The target was a bacterial CRISPR type III-associated protein domain-containing protein.

Target sequence: MAKAKLTFEFLGYWHMGSGAGEGANLDAIVIKTKAGLPFIPGRTVKGIVRESVFSMEELGISGEESGEKLAAEGTTDKLFGKGSPDNSRFDTTFGELMFTSATLGYYMERWAGEPDNEEKRELLYQQVASTKIDNRGLADDKSLRRIEVTVPLKLTAYAESRSEGSDWISVLKAAAPLIRHIGSHRHRGLGRVLVNVEEVS

Starting nanobody, numbered sequentially along the chain: QVQLQESGGGLVQPGGSLRLSCAASGSVSKILAMGWYRQVPGKERELVATIRLIGKTKFADSARGRFTISRGNAKNTVYLQMNNLKPEDTAVYYCWSVSLNTGLDDTWGQGTQVTVSS

Predicted structure:
């Protein structure tokens, strides 16, 4: 059964908030693993990738020498599922793809869990004034809210299909370059990323 | 495996200045912070100053206001400018770095002696 490895290489500082809407104001904090490491939750990885595949589907991008579309109509729903708040029970479908969280890996997680390393793992984070993030100049320095950001680094996630015989890895490879920013405050310069997909197995 | 090479230590009179340099080589792309620690014989190594990838600095109280820390253009060289030196600043100064590998790994230089004496 085919697996894909997704790498998320952050080129700048980034902020993955703790929940929906990122509504933190006093010292907005990034989401962390139990051992205090940065990560992207698997549901968020899936959503980010889904959005890139949907964009490719809408644009009608052809990915092959034959000119055939890699993301024909319906590809996004097939791979990622279809569910919405206005769905009745008839419209819910389950997607073929399953994603892990994007993490620094098992050994780094074990290292971070050791008490002697608590001060060192704080080097992965910095607080910046939220007004520096708004490049339109609308906020006064007196707002003084701070946001926690994570250093540039590389995270790894994995994807698998519930179904066999689909060419989903080629779809993800073609869509990955459309992912340019991850996390909050993207229009203010945070979250620049390079995403790569490679087959594993 | 980062290697660190210090330079710039020596003998200086009280009130004088020295500039320490540290060049990193090897796997420098994973360095998150660099800095300086110092050690007086018989005492534990203590923080002097650190600088992070984006330039945020941290200083020990004894160094604040007298010392500055900066990075070279390539981010793999760090400088410690020490002004108004006092006899209490006499120590071996070690360059320090931390890198993101399978954990956050410390690397230490060989040390350079700074002696503040008439």
């Amino acid at each position: 059964m085919a697996k894909a490895k997704l790498t998320f290489e952050f080129l700048g500082y980034w902020h993955m908030g703790s929940g929906a809407g990122e509504g933190a104001n006093l010292d907005a904090i990034v989401i962390k693993t139990k051992a205090g490491l940065p990560f992207i939750p698997g549901r968020t990885v899936k959503g980010i990738v889904r959005e890139s595949v949907f964009s490719m589907e809408e644009l009608g991008i052809s990915g092959e020498e034959s000119g055939e579309k890699l993301a024909a109509e319906g590809t996004t729903d097939k791979l990622f599922g279809k569910g919405s708040p206005d769905n009745s029970r008839f419209d819910t479908t389950f997607g073929e793809l399953m994603f892990t969280s994007a993490t620094l890996g098992y050994y780094m997680e074990r290292w971070a869990g050791e008490p002697d390393n608590e001060e060192k793992r704080e080097l992965l984070y910095q607080q910046v004034a939220s007004t520096k993030i708004d490049n339109r100049g609308l906020a006064d320095d007196k707002s003084l809210r701070r946001i926690e950001v994570t250093v540039p680094l590389k995270l790894t996630a994995y994807a698998e299909s519930r179904s066999e015989g689909s060419d989903w890895i080629s779809v993800l490879k073609a869509a990955a370059p459309l992912i340019r920013h991850i996390g909050s405050h993207r229009h203010r310069g945070l979250g620049r990323v390079l995403v790569n997909v490679e087959e594993v197995s | 495996q980062v290697q660190l090479q210090e330079s710039g230590g020596g003998l200086v009179q009280p009130g004088g200045s020295l500039r320490l340099s540290c060049a990193a080589s090897g796997s420098v792309s994973k360095i998150l912070a660099m800095g300086w620690y110092r050690q007086v014989p018989g005492k534990e190594r203590e923080l002097v100053a650190t600088i992070r990838l984006i330039g945020k600095t941290k200083f020990a109280d004894s160094a604040r206001g007298r010392f500055t820390i900066s990075r070279g253009n390539a981010k793999n060289t760090v400088y410690l400018q020490m002004n108004n030196l006092k006899p209490e600043d006499t120590a071996v100064y070690y360059c320090w770095s931390v890198s993101l590998n399978t954990g956050l790994d410390d690397t230490w230089g060989q040390g350079t002696q700074v002696t503040v004496s008439s």

All structures and binding outcomes here were computed, not measured.

## Design 1: W96I/D106Y

The starting nanobody served as the first template. Its CDR3 residue W96 grazed target L123, while D106 formed a salt bridge with target K120. With W96I/D106Y, the design ranked worse and could not be placed reliably on the target. Losing the charge pair may have mattered, but the two edits could not be separated.

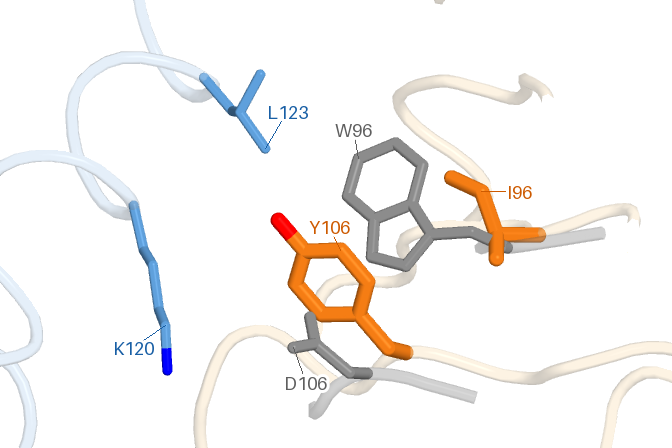
W96I/D106Y near target K120 and L123, with old side chains in gray, new ones in orange and target residues in blue. Here and below, any dashes link polar atoms that lie close in one sampled model; a bond that most other predictions lack is treated as absent in the text.

## Design 2: N101L

N101L replaced a CDR3 asparagine that brushed target M108. Predicted affinity was essentially unchanged. The leucine made no lasting contact, so its hydrophobic surface probably went unused, and the edit was not kept.

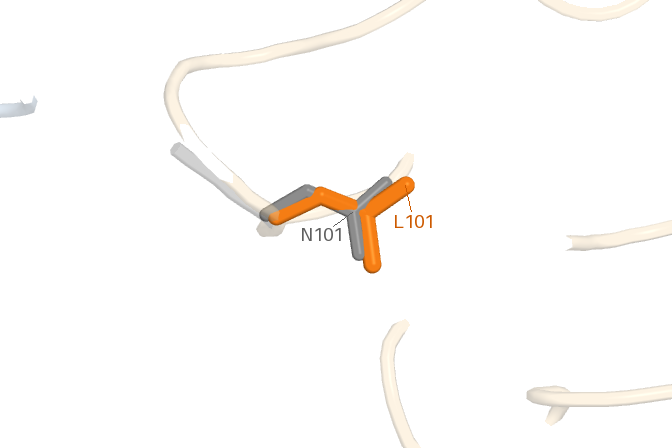
N101L, with no target residue close enough to be drawn.

## Design 3: I54S

In CDR2, I54 rested against target Y13. I54S ranked level with the template and was not adopted. The serine hydrogen-bonded to target Q126, which may have offset the lost packing.

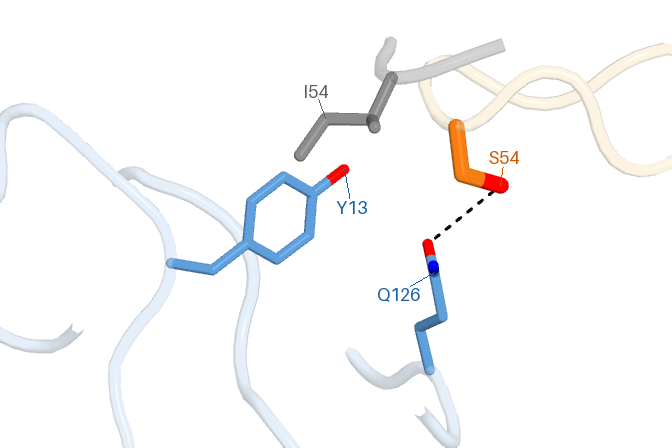
I54S beside target Y13 and Q126.

## Design 4: L104I

L104I reshaped a CDR3 side chain that lay against target M108, W111, K120 and L124. Predicted affinity rose, and this design became the template. Isoleucine kept those contacts and added a backbone hydrogen bond to K120, while binder L32 gained contact with target L124. Branching closer to the backbone may have seated the loop better on this largely hydrophobic patch.

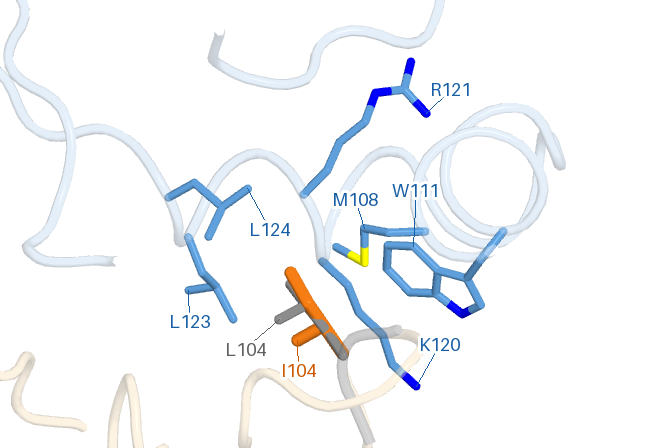
L104I among target M108, W111, K120 and L124.

## Design 5: L100W/D105G

Both edits fell in CDR3, where L100 nestled against target M108, L124 and L153 and D105 had no stable partner. L100W/D105G ranked far worse. No dependable binding mode emerged. Tryptophan may have been too bulky for the leucine's place, or glycine may have loosened the loop.

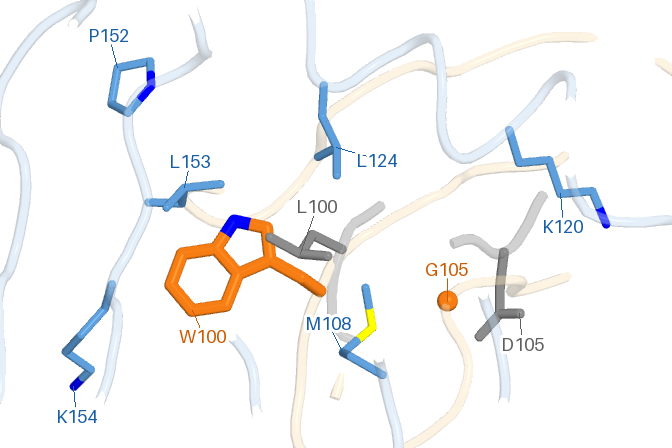
L100W/D105G near target M108, K120, L124 and L153.

## Design 6: I104V

I104V shortened the isoleucine that contacted target M108, W111, K120 and L124 and hydrogen-bonded to K120 through its backbone. Predicted affinity fell. Valine reached only W111 and K120, the hydrogen bond disappeared, and binder L32 lost target L124. Branching alone was evidently not enough, and the patch seemed to need the extra carbon.

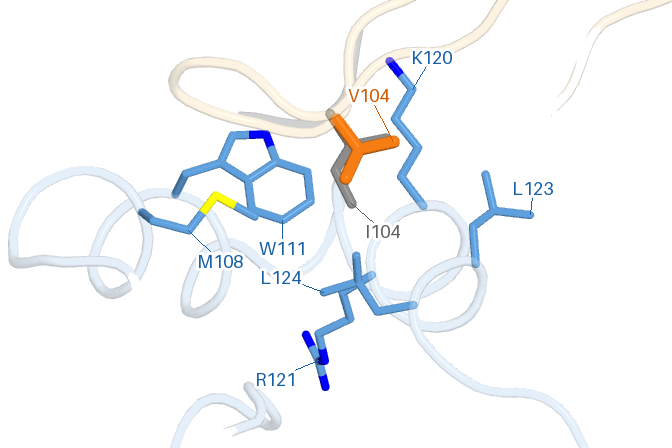
I104V among target M108, W111, K120 and L124.

## Design 7: I104Q

I104Q put an amide in place of the same isoleucine, which lay against target M108, W111, K120 and L124. The design ranked far below the template, and its position on the target was uncertain. Burying a polar group among mostly nonpolar side chains was probably costly.

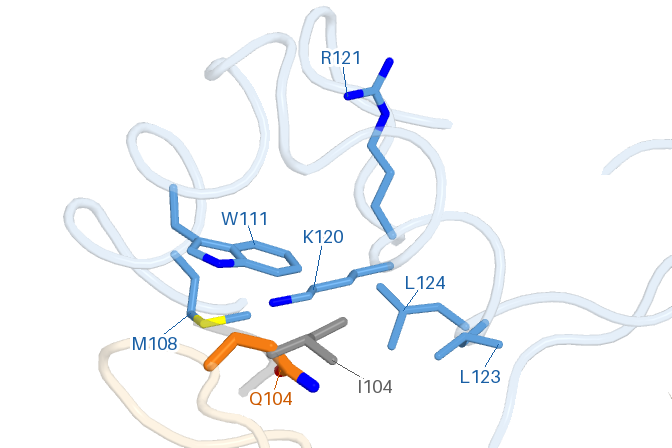
I104Q among target M108, W111, K120 and L124.

## Design 8: T102W

T102, in CDR3, only skimmed target Y107, M108 and W111. T102W left the ranking about where it was, so the template stayed. The tryptophan settled against Y107, but this contact, probably at the rim of the interface, seemed to add little.

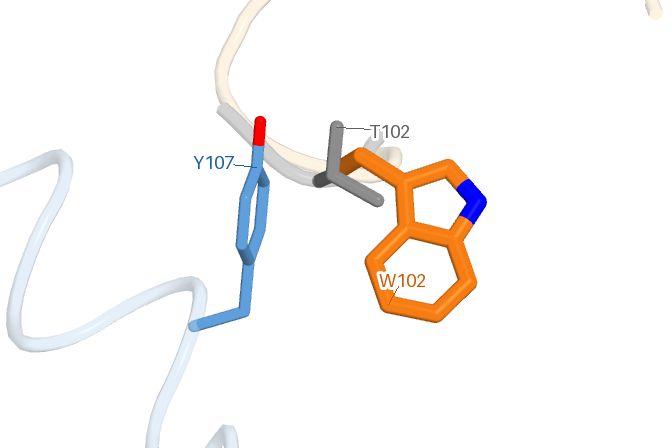
T102W beside target Y107.

## Design 9: L32F

L32F enlarged the CDR1 leucine that leaned on target L124. Predicted affinity fell sharply, and no convincing complex was found. Phenylalanine is also hydrophobic, so the likely problem was the size or shape of its rigid ring.

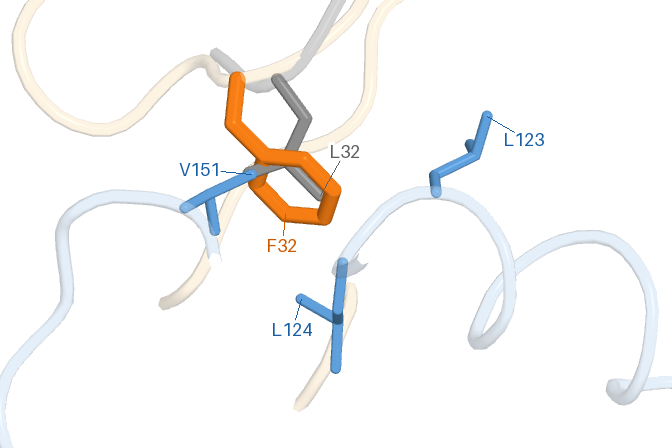
L32F near target L123, L124 and V151.

## Design 10: D106T

D106T removed the CDR3 carboxylate that paired with target K120. The design ranked worse and had no well-defined placement. As a lone edit, it suggested that the salt bridge, which neutral threonine cannot form, helped anchor the loop.

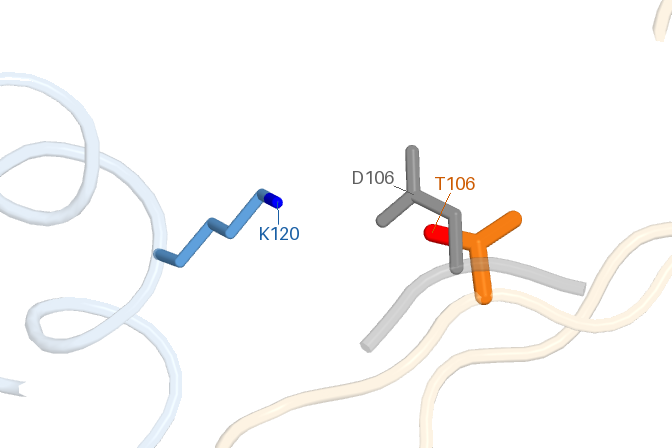
D106T beside target K120.

## Design 11: R52Y/I104N

In CDR2, R52 lay along target L123 and hydrogen-bonded to the backbone of target Y125, while binder I104 filled the patch around target W111 and L124. R52Y/I104N brought a large fall in predicted affinity. The nanobody could not be docked with any certainty. An amide at 104 had already fared poorly, so the cost of R52Y itself remained unknown.

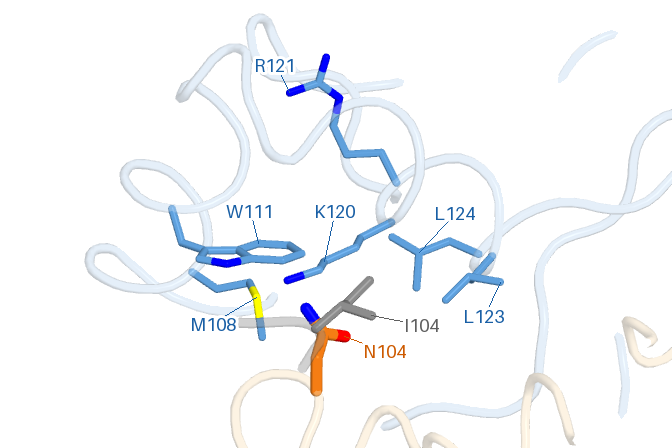
I104N among target M108, W111, K120 and L124.

## Design 12: L100M

L100M gave a more flexible side chain to the CDR3 position touching target M108, L124 and L153. The ranking held roughly steady, and the edit was not retained. Methionine kept L124 and L153 and traded M108 for the target's own L104, while binder I104 lost its backbone hydrogen bond to target K120. A nonpolar chain of similar size appeared to serve equally well.

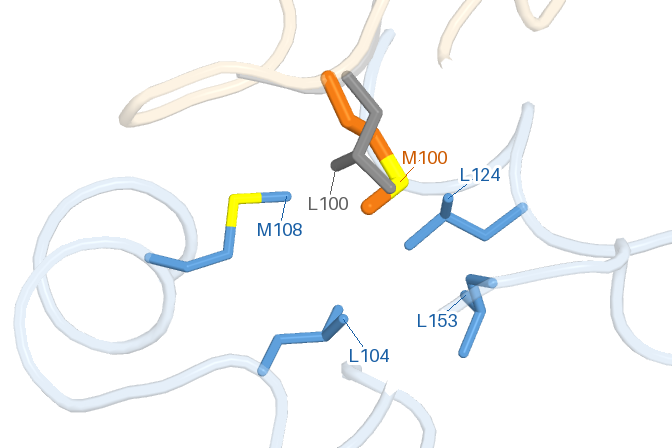
L100M near target L104, M108, L124 and L153.

## Design 13: K56R/D106E

K56R/D106E preserved both charges, altering the CDR2 lysine that touched target Q126 and the CDR3 aspartate paired with target K120. This combination ranked worse. R56 hydrogen-bonded to the backbone of target Q127 but came close to the positive charge of target R146, and E106 held no salt bridge. Binder L32 also lost target L124, and binder I104 lost its hydrogen bond. Repulsion, an overlong acid or both could have been responsible.

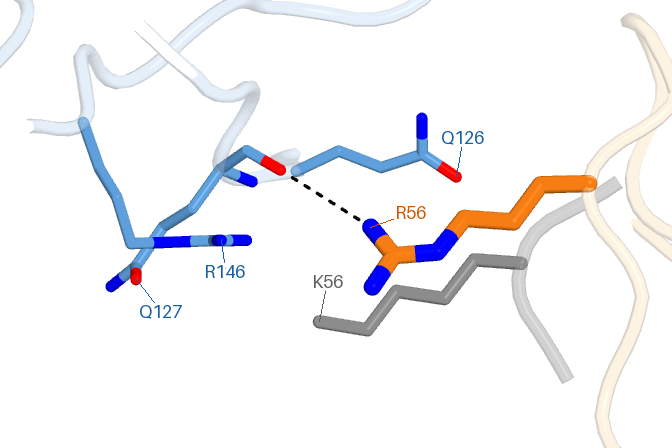
K56R near target Q126, Q127 and R146.

## Design 14: L53P

L53P changed a CDR2 leucine that made only glancing contact with target Y13 and P152. It ranked better and was carried forward as the template. Proline itself merely brushed Y13. Binder L32 gained target L123, while binder R52 lost its hydrogen bond to the target Y125 backbone. These contacts did not clearly explain the gain, though proline may have stiffened the loop in a useful shape.

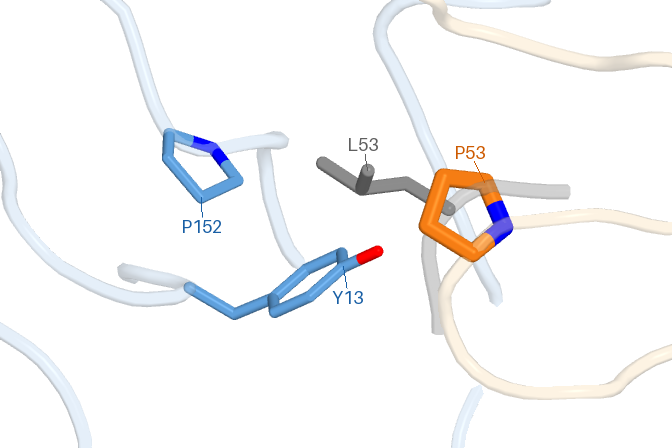
L53P near target Y13 and P152.

## Design 15: L32Q/D106E

CDR1 residue L32 now sat against target L123 and L124, and binder D106 still paired with target K120. With L32Q/D106E, predicted affinity dropped steeply and the complex was poorly defined. Glutamine was probably a poor partner for two leucines, although the longer acid may have shared the blame.

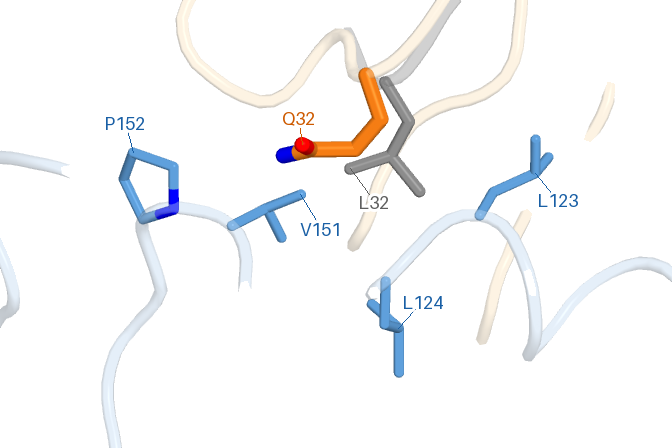
L32Q near target L123, L124, V151 and P152.

## Design 16: T102E/G103L

T102E/G103L altered neighboring CDR3 residues: T102 lightly touched target Y107 and M108, and G103 lightly touched target M108 and W111. Predicted affinity rose, and both edits entered the template. L103 pressed against M108 and W111, E102 only grazed M108, and binder L100 gave up its M108 contact. Leucine filling space that glycine had left empty was a plausible reason, but neither edit was tested alone.

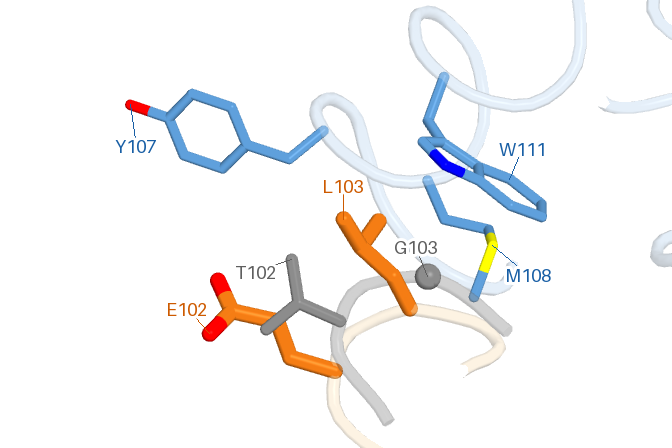
T102E/G103L near target Y107, M108 and W111.

## Design 17: D105Y

D105Y replaced a CDR3 aspartate that had no persistent target contact. The design ranked below the template. Tyrosine found no partner either, while binder A33 gained target L123 and binder L100 lost target L124. The effect was probably indirect, through the shape or charge of the loop.

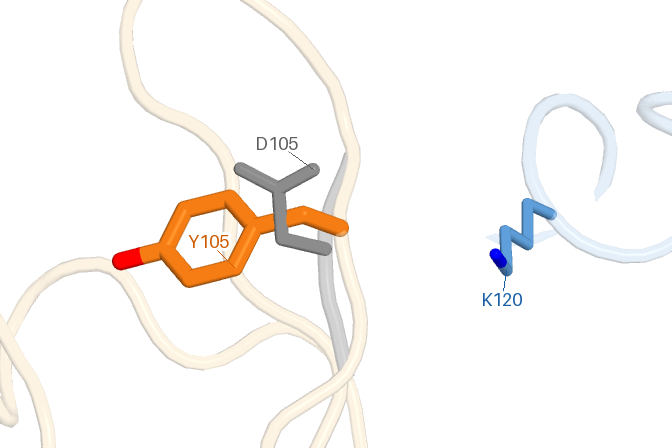
D105Y near target K120.

## Design 18: I54L/D105Y

I54L/D105Y combined an edit to the CDR2 isoleucine, then against target Y13 and Q126, with one to the unpartnered CDR3 aspartate. Predicted affinity declined. L54 kept both contacts and Y105 made none, but binder L32 and L100 lost target L124, and binder R52 lost target Q126. D105Y had ranked worse alone, so it may have accounted for the decline.

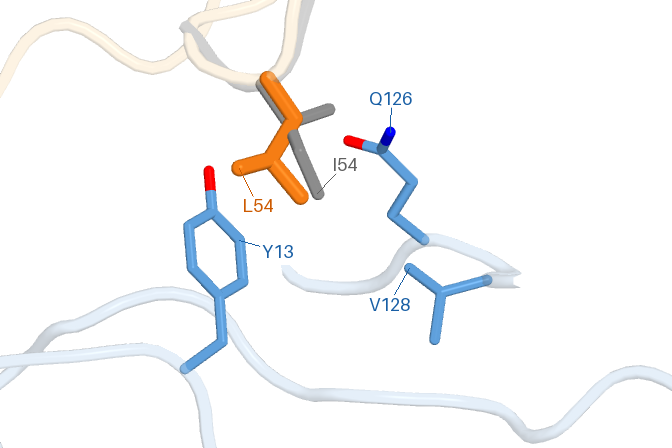
I54L near target Y13, Q126 and V128.

## The best design and what the target favored

Design 16, carrying L53P/T102E/G103L/L104I, was the best overall. It ranked far better than the starting nanobody, and its interface was modelled with confidence.

Final sequence: QVQLQESGGGLVQPGGSLRLSCAASGSVSKILAMGWYRQVPGKERELVATIRPIGKTKFADSARGRFTISRGNAKNTVYLQMNNLKPEDTAVYYCWSVSLNELIDDTWGQGTQVTVSS

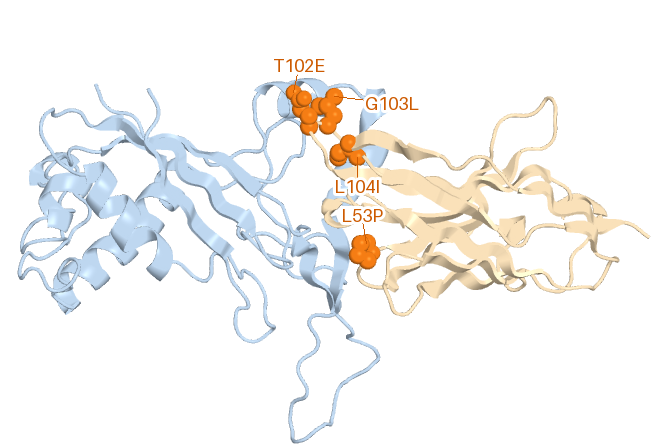
The final complex, with the target in pale blue, the binder in pale orange and side chains that differ from the start as orange spheres.

The predictions favored medium-sized nonpolar side chains against the target's helical patch of M108, W111, L123 and L124, and nearby L153. On the binder, that meant leucine at 32, leucine or methionine at 100, isoleucine at 104, and leucine at 103, introduced together with E102. Binder V98 also lay against target L123, but was never varied. Next to this patch, target K120 was best served by aspartate at binder 106, and every design that replaced it ranked worse, even with glutamate.

In CDR2, the predictions favored proline at 53. Binder R52 contacted target L123 and Q126 and hydrogen-bonded to the L123 backbone, while binder 54, facing target Y13 and Q126, accepted isoleucine or serine. Larger hydrophobic residues at binder 101 and 102 brought no predicted gain.

The predictions argued against an aromatic ring at binder 32, a shorter or polar side chain at 104, and tyrosine at 105. Tryptophan at 100, glutamine at 32 and arginine at 56 also looked worth avoiding, though each was seen only alongside another edit.